Designing a minibinder against ferrous iron transport protein A

The target is ferrous iron transport protein A from Desulfonauticus.

Target sequence: MMSPKPLSKFPPGTKVKIVSFCGGCRLRGRMCALGIFPGVEIEVSRSCPLQIKVKDSTLLLGKGAGEKILGIPIEE

Starting binder: NPHDYPIVVAPRREGDRTIYTLLVFKDSEPEPLELRIVSSKEEQVEAMREAIRKLPEEAARDLEEMLKVFKAQN

Backbone model:
Amino acid sequence: MMSPKPLSKFPPGTKVKIVSFCGGCRLRGRMCALGIFPGVEIEVSRSCPLQIKVKDSTLLLGKGAGEKILGIPIEE
Amino acid sequence: NPHDYPIVVAPRREGDRTIYTLLVFKDSEPEPLELRIVSSKEEQVEAMREAIRKLPEEAARDLEEMLKVFKAQN
């Protein structure tokens, strides 16, 4: 129904469920080690630069990282 | 082009301590350009400054903006 879009496209305050990483992205394994992988719920707390909250962590993501992580918004 | 250089700045709890990760990739390379794990805010700031000096201008600007936020919040 909804197409996943890059984390960089969500406004601050949006809760997002991670769906996938862009193909060929070396980022995936490293993000998984940081707790960011498909099915995880995060909140976008800042858009420039992108900042997300996940459980006990807050991550800053550069433009190249934020555009390669795809998610769908969660209404709640 | 900053879009070719994924950058992640992440504090992580490890027991009672916080450790800090700086991760920099270039899309065309299999290995990270930077993988720094440090145990203090001050070391993280220095690691970010060191990476800024080594990166191409646009990626360096991206990391500079991240550094400003990191310092303001930590």

Every structure and outcome here comes from prediction, and none has been measured.

The first variant changes the binder's His3 to Tyr, Arg53 to Lys and Leu67 to Lys, and ranks far worse than the starting design, our reference. His3 lies against the target's Glu67 and hydrogen bonds to it and to Lys68, whereas tyrosine only grazes Lys68. The binder's Pro6 and Val9 also lose contacts. Positions 53 and 67 have no steady hold on the target, so the histidine is the visible suspect, though the others could affect the fold.

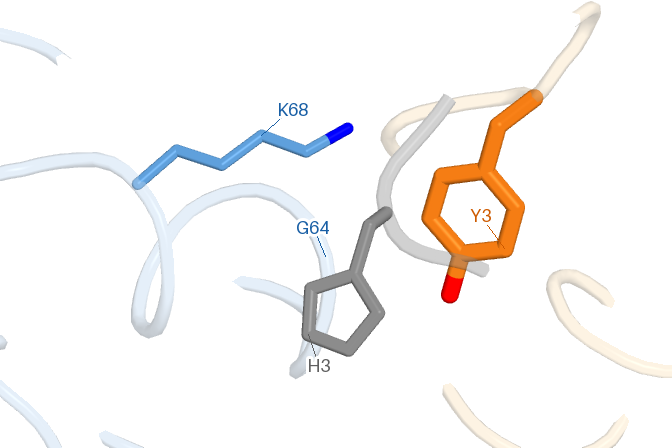
His3 to Tyr near the target's Gly64 and Lys68, with the old binder overlaid on the new pose, the old side chain gray, the new one orange and target residues blue. These views use one predicted model apiece and draw its polar contacts as dashes; only those that persist from model to model count as bonds in the text.

Substituting Tyr5 to Asp, Val8 to Leu and Pro30 to Trp also puts the binder far behind, and the prediction cannot place it reliably. Tyr5 and Pro30 are marginal loop contacts, but Val8, in the binder's first strand, rests against the target's Met31 and Leu61. Leucine may be too long for that hydrophobic spot.

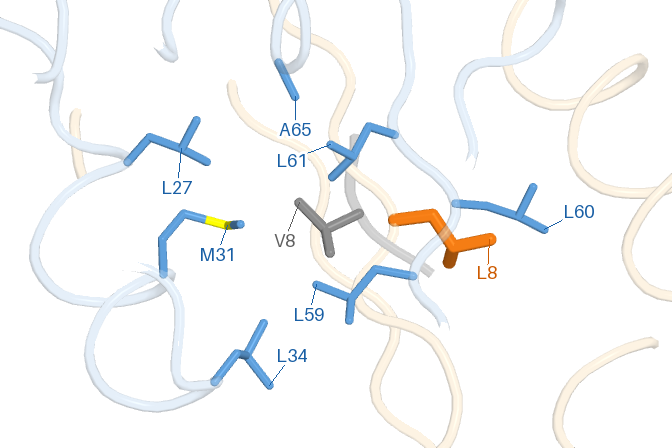
Val8 to Leu, overlaid on the earlier pose, among the target's Met31, Leu34, Leu59 and Leu61.

With His3 to Lys and Tyr5 to Pro, the design ranks much worse. Lysine could in principle pair with the target's Glu67, yet it finds no steady partner, while proline skims Gly64 as tyrosine did. The salt bridge from binder Asp27 to target Lys68 also disappears. Positive charge alone seems a poor replacement for the histidine ring.

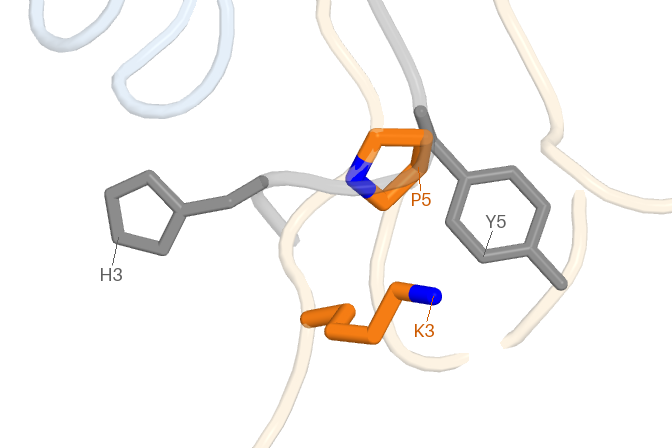
His3 to Lys and Tyr5 to Pro, with the old binder overlaid on the new pose and no target residue near enough to draw.

Arg13 to Ser together with Phe70 to Glu comes out far behind. Arg13 gives up a faint contact with the target's Asp56, and position 70 brushes the target's Leu60 either way. These small changes don't explain the drop, though a charge replacing an aromatic ring might unsettle the binder's second helix.

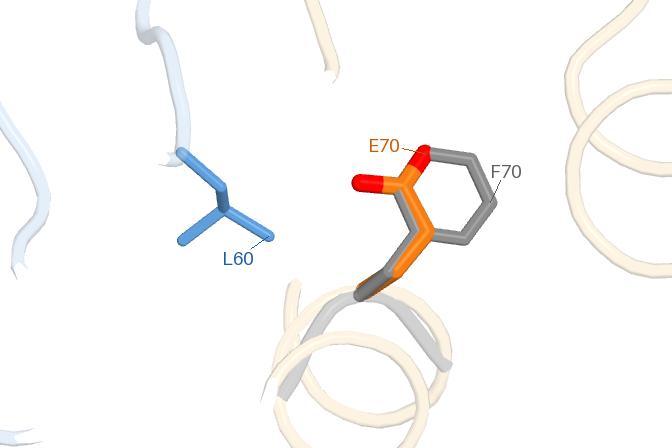
Phe70 to Glu beside the target's Leu60.

A variant carrying Pro30 to Glu, Asp62 to Gln and Phe70 to His ranks far worse and has no dependable pose. Of the original residues, Asp62 does most at the interface, reaching from the second helix to the target's Gly62 and Lys63 and hydrogen bonding to the latter's backbone. Losing its charge could matter, as could losing Phe70 again.

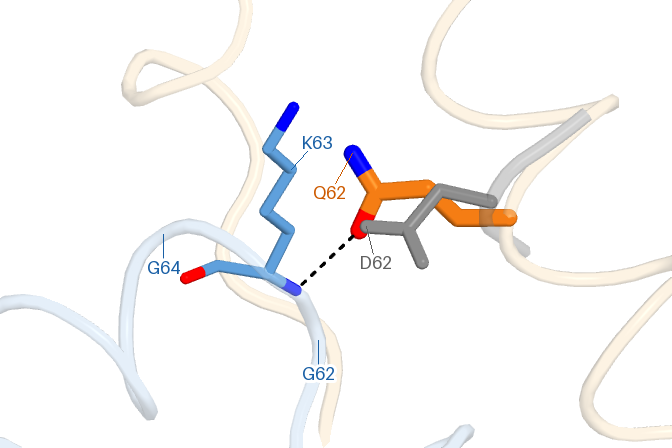
Asp62 to Gln near the target's Gly62, Lys63 and Gly64.

Next come Pro6 to Ser, Asp27 to Phe and Asp62 to Tyr, which fall far behind the reference. Serine leaves proline's place against the target's Gly64, Ala65 and Lys68 for Leu61 and the Gly62 backbone. Phenylalanine covers that vacated patch but cannot form Asp27's salt bridge, and tyrosine reaches the target's Pro49 but drops the hydrogen bond to Lys63. The binder's His3 loses its hold too. The added nonpolar contact apparently fails to repay the lost polar bonds.

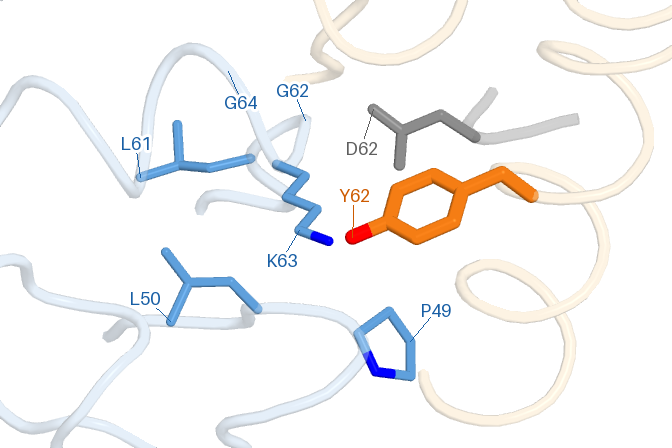
Asp62 to Tyr near the target's Pro49, Gly62 and Lys63.

Tyr5 to Val, Ile7 to Arg and Glu29 to Met together rank much worse, leaving the binder's position uncertain. In the reference, Ile7 pairs backbone to backbone with the target's Gly62, while the other two contribute little. Isoleucine's branched side chain favors a strand shape, which arginine may support less well.

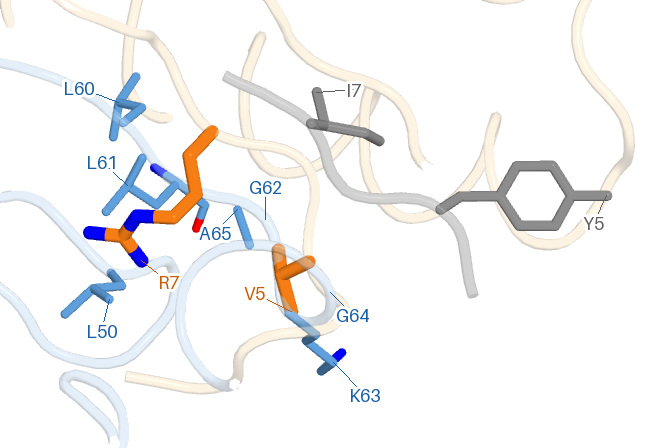
Ile7 to Arg and Tyr5 to Val, overlaid on the earlier pose, near the target's Leu60, Gly62 and Gly64.

The combination of Ala10 to Arg, Pro11 to Gln and Asp62 to Leu lands far behind, again without a trustworthy pose. Ala10 nestles against the target's Leu34 and Leu59, a greasy site that seems ill suited to a long, charged residue. Pro11 only skirts the target's Ser57 and Thr58, while leucine lacks the polar group Asp62 offers to Lys63.

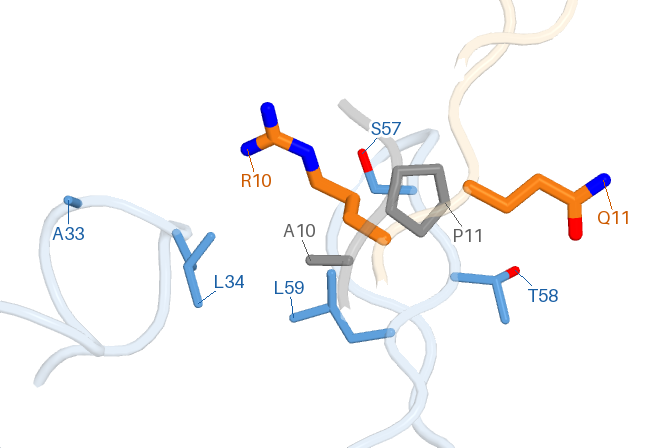
Ala10 to Arg and Pro11 to Gln near the target's Leu34, Thr58 and Leu59.

Changing Pro6 to Leu, Pro32 to Val and Met66 to Phe ranks far worse. Leu6 trades proline's patch for the target's Leu61, and position 32 stays peripheral. Phe66 keeps methionine's contacts with the target's Pro49, Leu60 and Leu61 but misses Gly62, and binder Ala10 loses both its leucine partners. A rigid ring may fit here less well than a flexible chain.

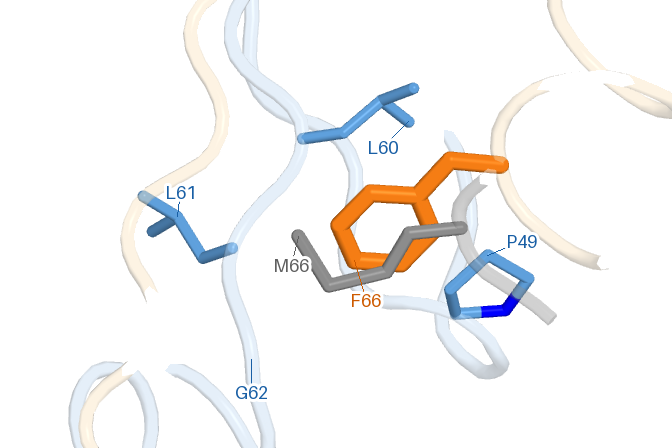
Met66 to Phe against the target's Pro49, Leu60, Leu61 and Gly62.

Pairing Pro6 to Leu with Ile7 to His ranks worse. This time Leu6 touches the target's Leu27, Gly64 and Ala65, and His7 preserves the backbone bond to Gly62. Elsewhere contacts shuffle: binder Val8 takes over the target's Leu34 from Ala10, Phe25 leaves the target's Arg26, and Asp27 loses its salt bridge. No single change clearly accounts for the result.

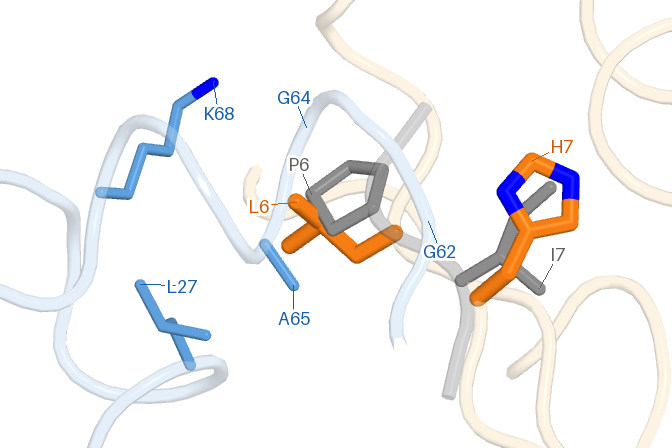
Pro6 to Leu and Ile7 to His near the target's Leu27, Gly62, Gly64 and Ala65.

Tyr5 to Ser, Pro6 to Ile and Asp62 to Tyr come out far behind, with no convincing placement. Pro6 and Asp62 both contact the target's stretch from Gly62 to Lys68, so changing them together may disturb it from two sides.

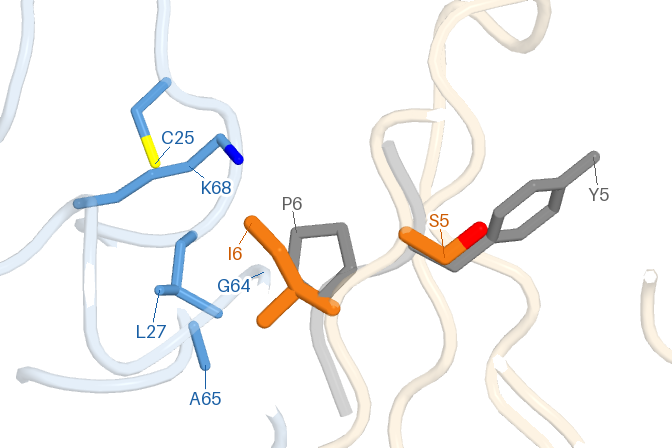
Pro6 to Ile and Tyr5 to Ser, overlaid on the earlier pose, near the target's Gly64, Ala65 and Lys68.

Pro11 to Glu with Pro30 to Glu ranks better and becomes the reference. Glu11 forms a backbone hydrogen bond with the target's Thr58, which proline hardly reached, and binder Arg13 now pairs with the Asp56 backbone. Proline has no backbone NH to donate, so removing it plausibly lets the binder's strand zip further along the target's. Glu30 remains a glancing neighbor of the target's Arg26.

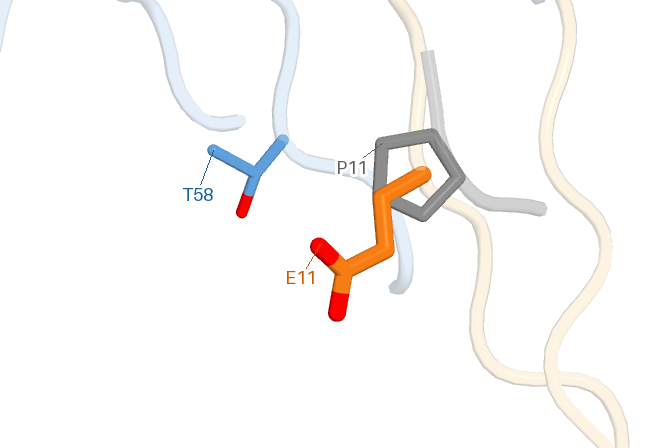
Pro11 to Glu beside the target's Thr58.

From this reference, Glu11 to Gly and Glu30 to Leu rank about the same, so both glutamates stay. Even glycine keeps the bond to the target's Thr58, suggesting that the backbone is what counts at position 11. Leu30 leans on the target's Arg26 without evident benefit.

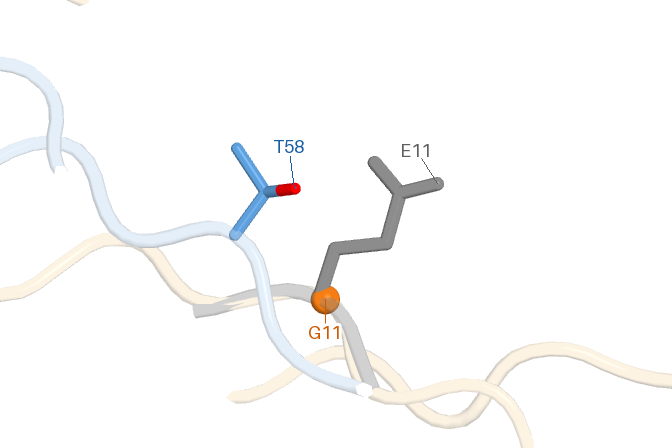
Glu11 to Gly beside the target's Thr58.

Glu30 to Asn, Asp62 to Ser and Met66 to Glu come out behind. Asn30 stays marginal. Serine loses all of Asp62's contacts, which in this reference include a salt bridge to the target's Lys63. Glu66 only grazes the surface from Pro49 to the Leu60 and Leu61 side chains, where a charge is probably unwelcome. New contacts from binder Ser28 don't make up the difference.

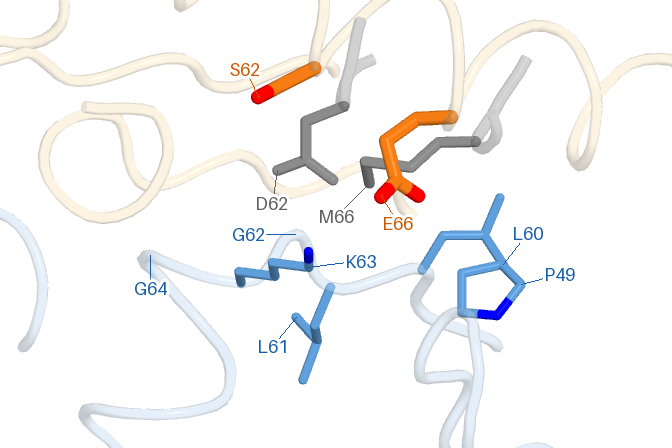
Met66 to Glu and Asp62 to Ser near the target's Pro49, Leu60, Leu61 and Lys63.

With Leu23 to Glu, Met66 to Tyr and Gln73 to Glu, the binder ranks far worse. Glu23 adds a salt bridge to the target's Arg30, Glu73 exchanges a hydrogen bond to Gln51 for a salt bridge to Arg46, and Tyr66 keeps methionine's contacts while bonding to the Leu61 backbone. Binder His3, Asp27 and Asp62 each lose something, though. Exposed salt bridges often gain little over contact with water, and may not offset replacing a nonpolar strand residue.

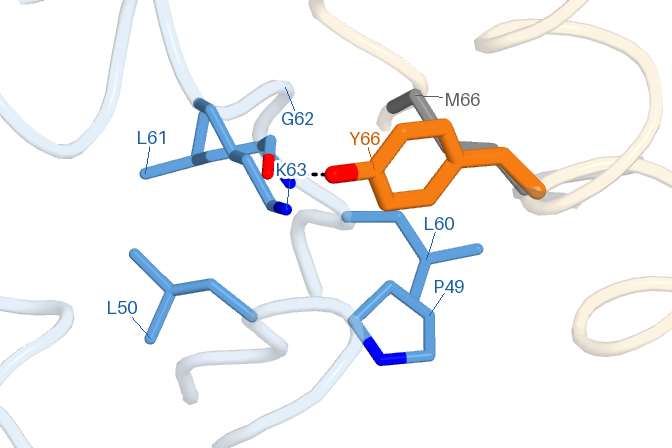
Met66 to Tyr against the target's Pro49, Leu60, Leu61 and Gly62.

Glu11 to Arg, Glu30 to Ala and Glu31 to Asp finish level with the reference and are not kept. The backbone bond to the target's Thr58 survives the charge reversal, again suggesting that this side chain matters little. Ala30 bonds to the target's Arg26 through its backbone, and Asp31 stays at the fringe.

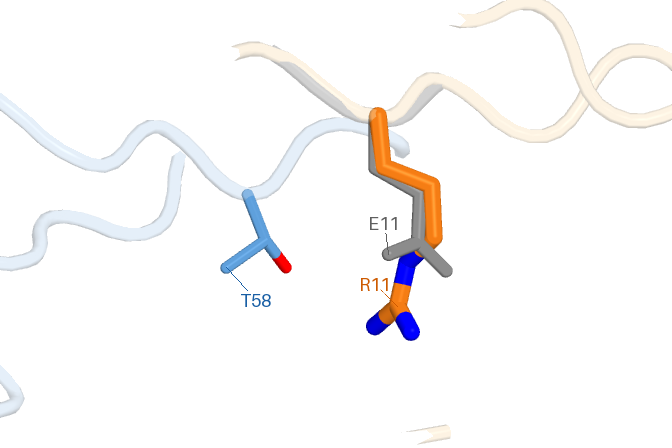
Glu11 to Arg beside the target's Thr58.

Glu29 to Asp plus Pro32 to Met leaves the ranking essentially unchanged, and the reference stands. Where Glu29 used its backbone to bond to the target's Arg26, aspartate's side chain engages the backbone of Cys25 and Arg26. Met32 loses a faint touch on the target's Arg30, which binder Glu31 and Leu35 now contact, and Asp27's salt bridge goes. This loop seems to have several comparable arrangements.

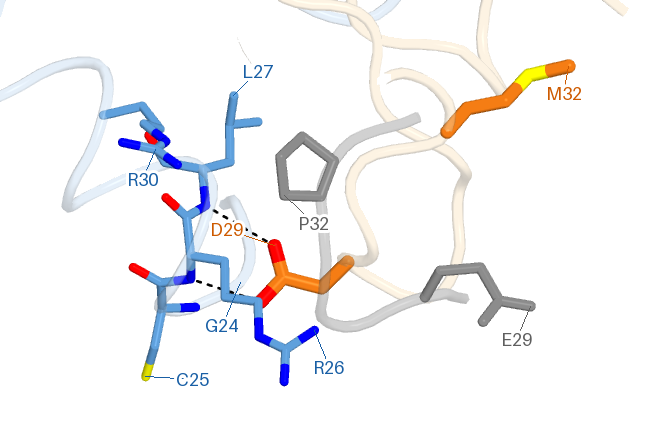
Glu29 to Asp and Pro32 to Met near the target's Cys25, Arg26 and Arg30.

Pro6 to Lys, Lys26 to Arg and Asp62 to Glu come out ahead, and all three are carried forward. Lys6 keeps the target's Gly64 and Ala65 but releases Lys68, and the new arginine scarcely reaches the target. Glu62 retains the hydrogen bond to the target's Lys63 backbone, though not the salt bridge. Binder Val8 gains the target's Leu34, and Asp27 swaps its salt bridge for hydrogen bonds with the target's Arg26 and Leu27. This resettling may help, but no one substitution can be credited.

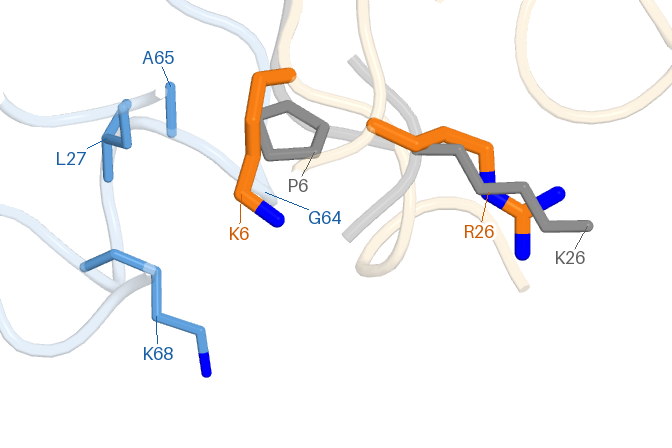
Pro6 to Lys and Lys26 to Arg, with the target's Leu27, Gly64, Ala65 and Lys68.

Reverting Lys6 to Pro alongside Asp27 to Glu ranks on a par with the new reference, which stays. Proline covers the same target residues, Gly64 and Ala65, so lysine is probably not essential. Glu27 adds hydrogen bonds to the backbone of the target's Cys25 and Arg26, and binder Glu62 forms a salt bridge to Lys63, with no net gain.

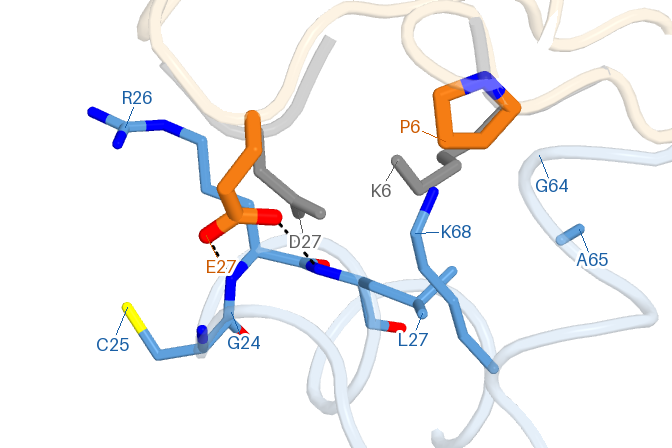
Asp27 to Glu and Lys6 to Pro near the target's Cys25, Arg26, Leu27, Gly64 and Ala65.

The best design therefore carries Pro6 to Lys, Pro11 to Glu, Lys26 to Arg, Pro30 to Glu and Asp62 to Glu. It ranks far better than the start, with a confidently predicted interface.

Final binder: NPHDYKIVVAERREGDRTIYTLLVFRDSEEEPLELRIVSSKEEQVEAMREAIRKLPEEAARELEEMLKVFKAQN

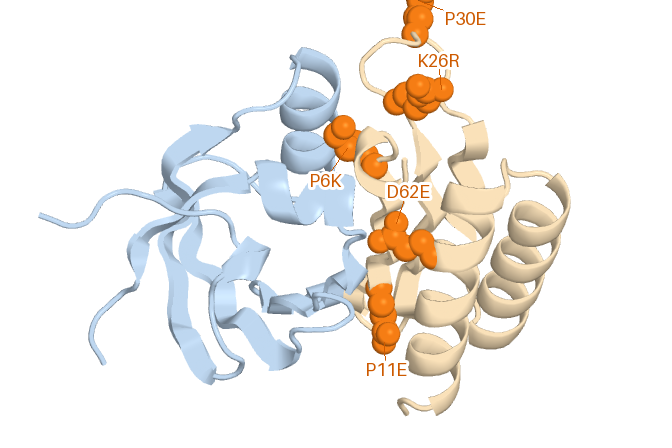
The final complex, with the target pale blue, the binder pale orange and side chains that differ from the start as orange spheres.

Above all, the predictions favor a binder strand whose positions 7, 9, 11 and 13 pair with the backbone of the target's Gly62, Leu60, Thr58 and Asp56. Position 11 accepts very different side chains, but proline appears to cut the pairing short. Compact nonpolar residues, Val8 and Ala10, suit the patch formed by the target's Leu34, Leu59 and Leu61.

Around that strand, the favored binder keeps Met66 and Val69 over the target's Pro49 and Leu60, Leu23 and Phe25 against its helix at Arg30, His3 at its Glu67, and an acidic residue at position 62 beside its Lys63. The binder's loop from 27 to 32 is more forgiving. Since substitutions always came in groups, the cautions are inferences: avoid enlarging positions 8 and 10, putting a ring or charge at 66, replacing Phe70 with a polar residue, or trading nonpolar side chains for surface salt bridges.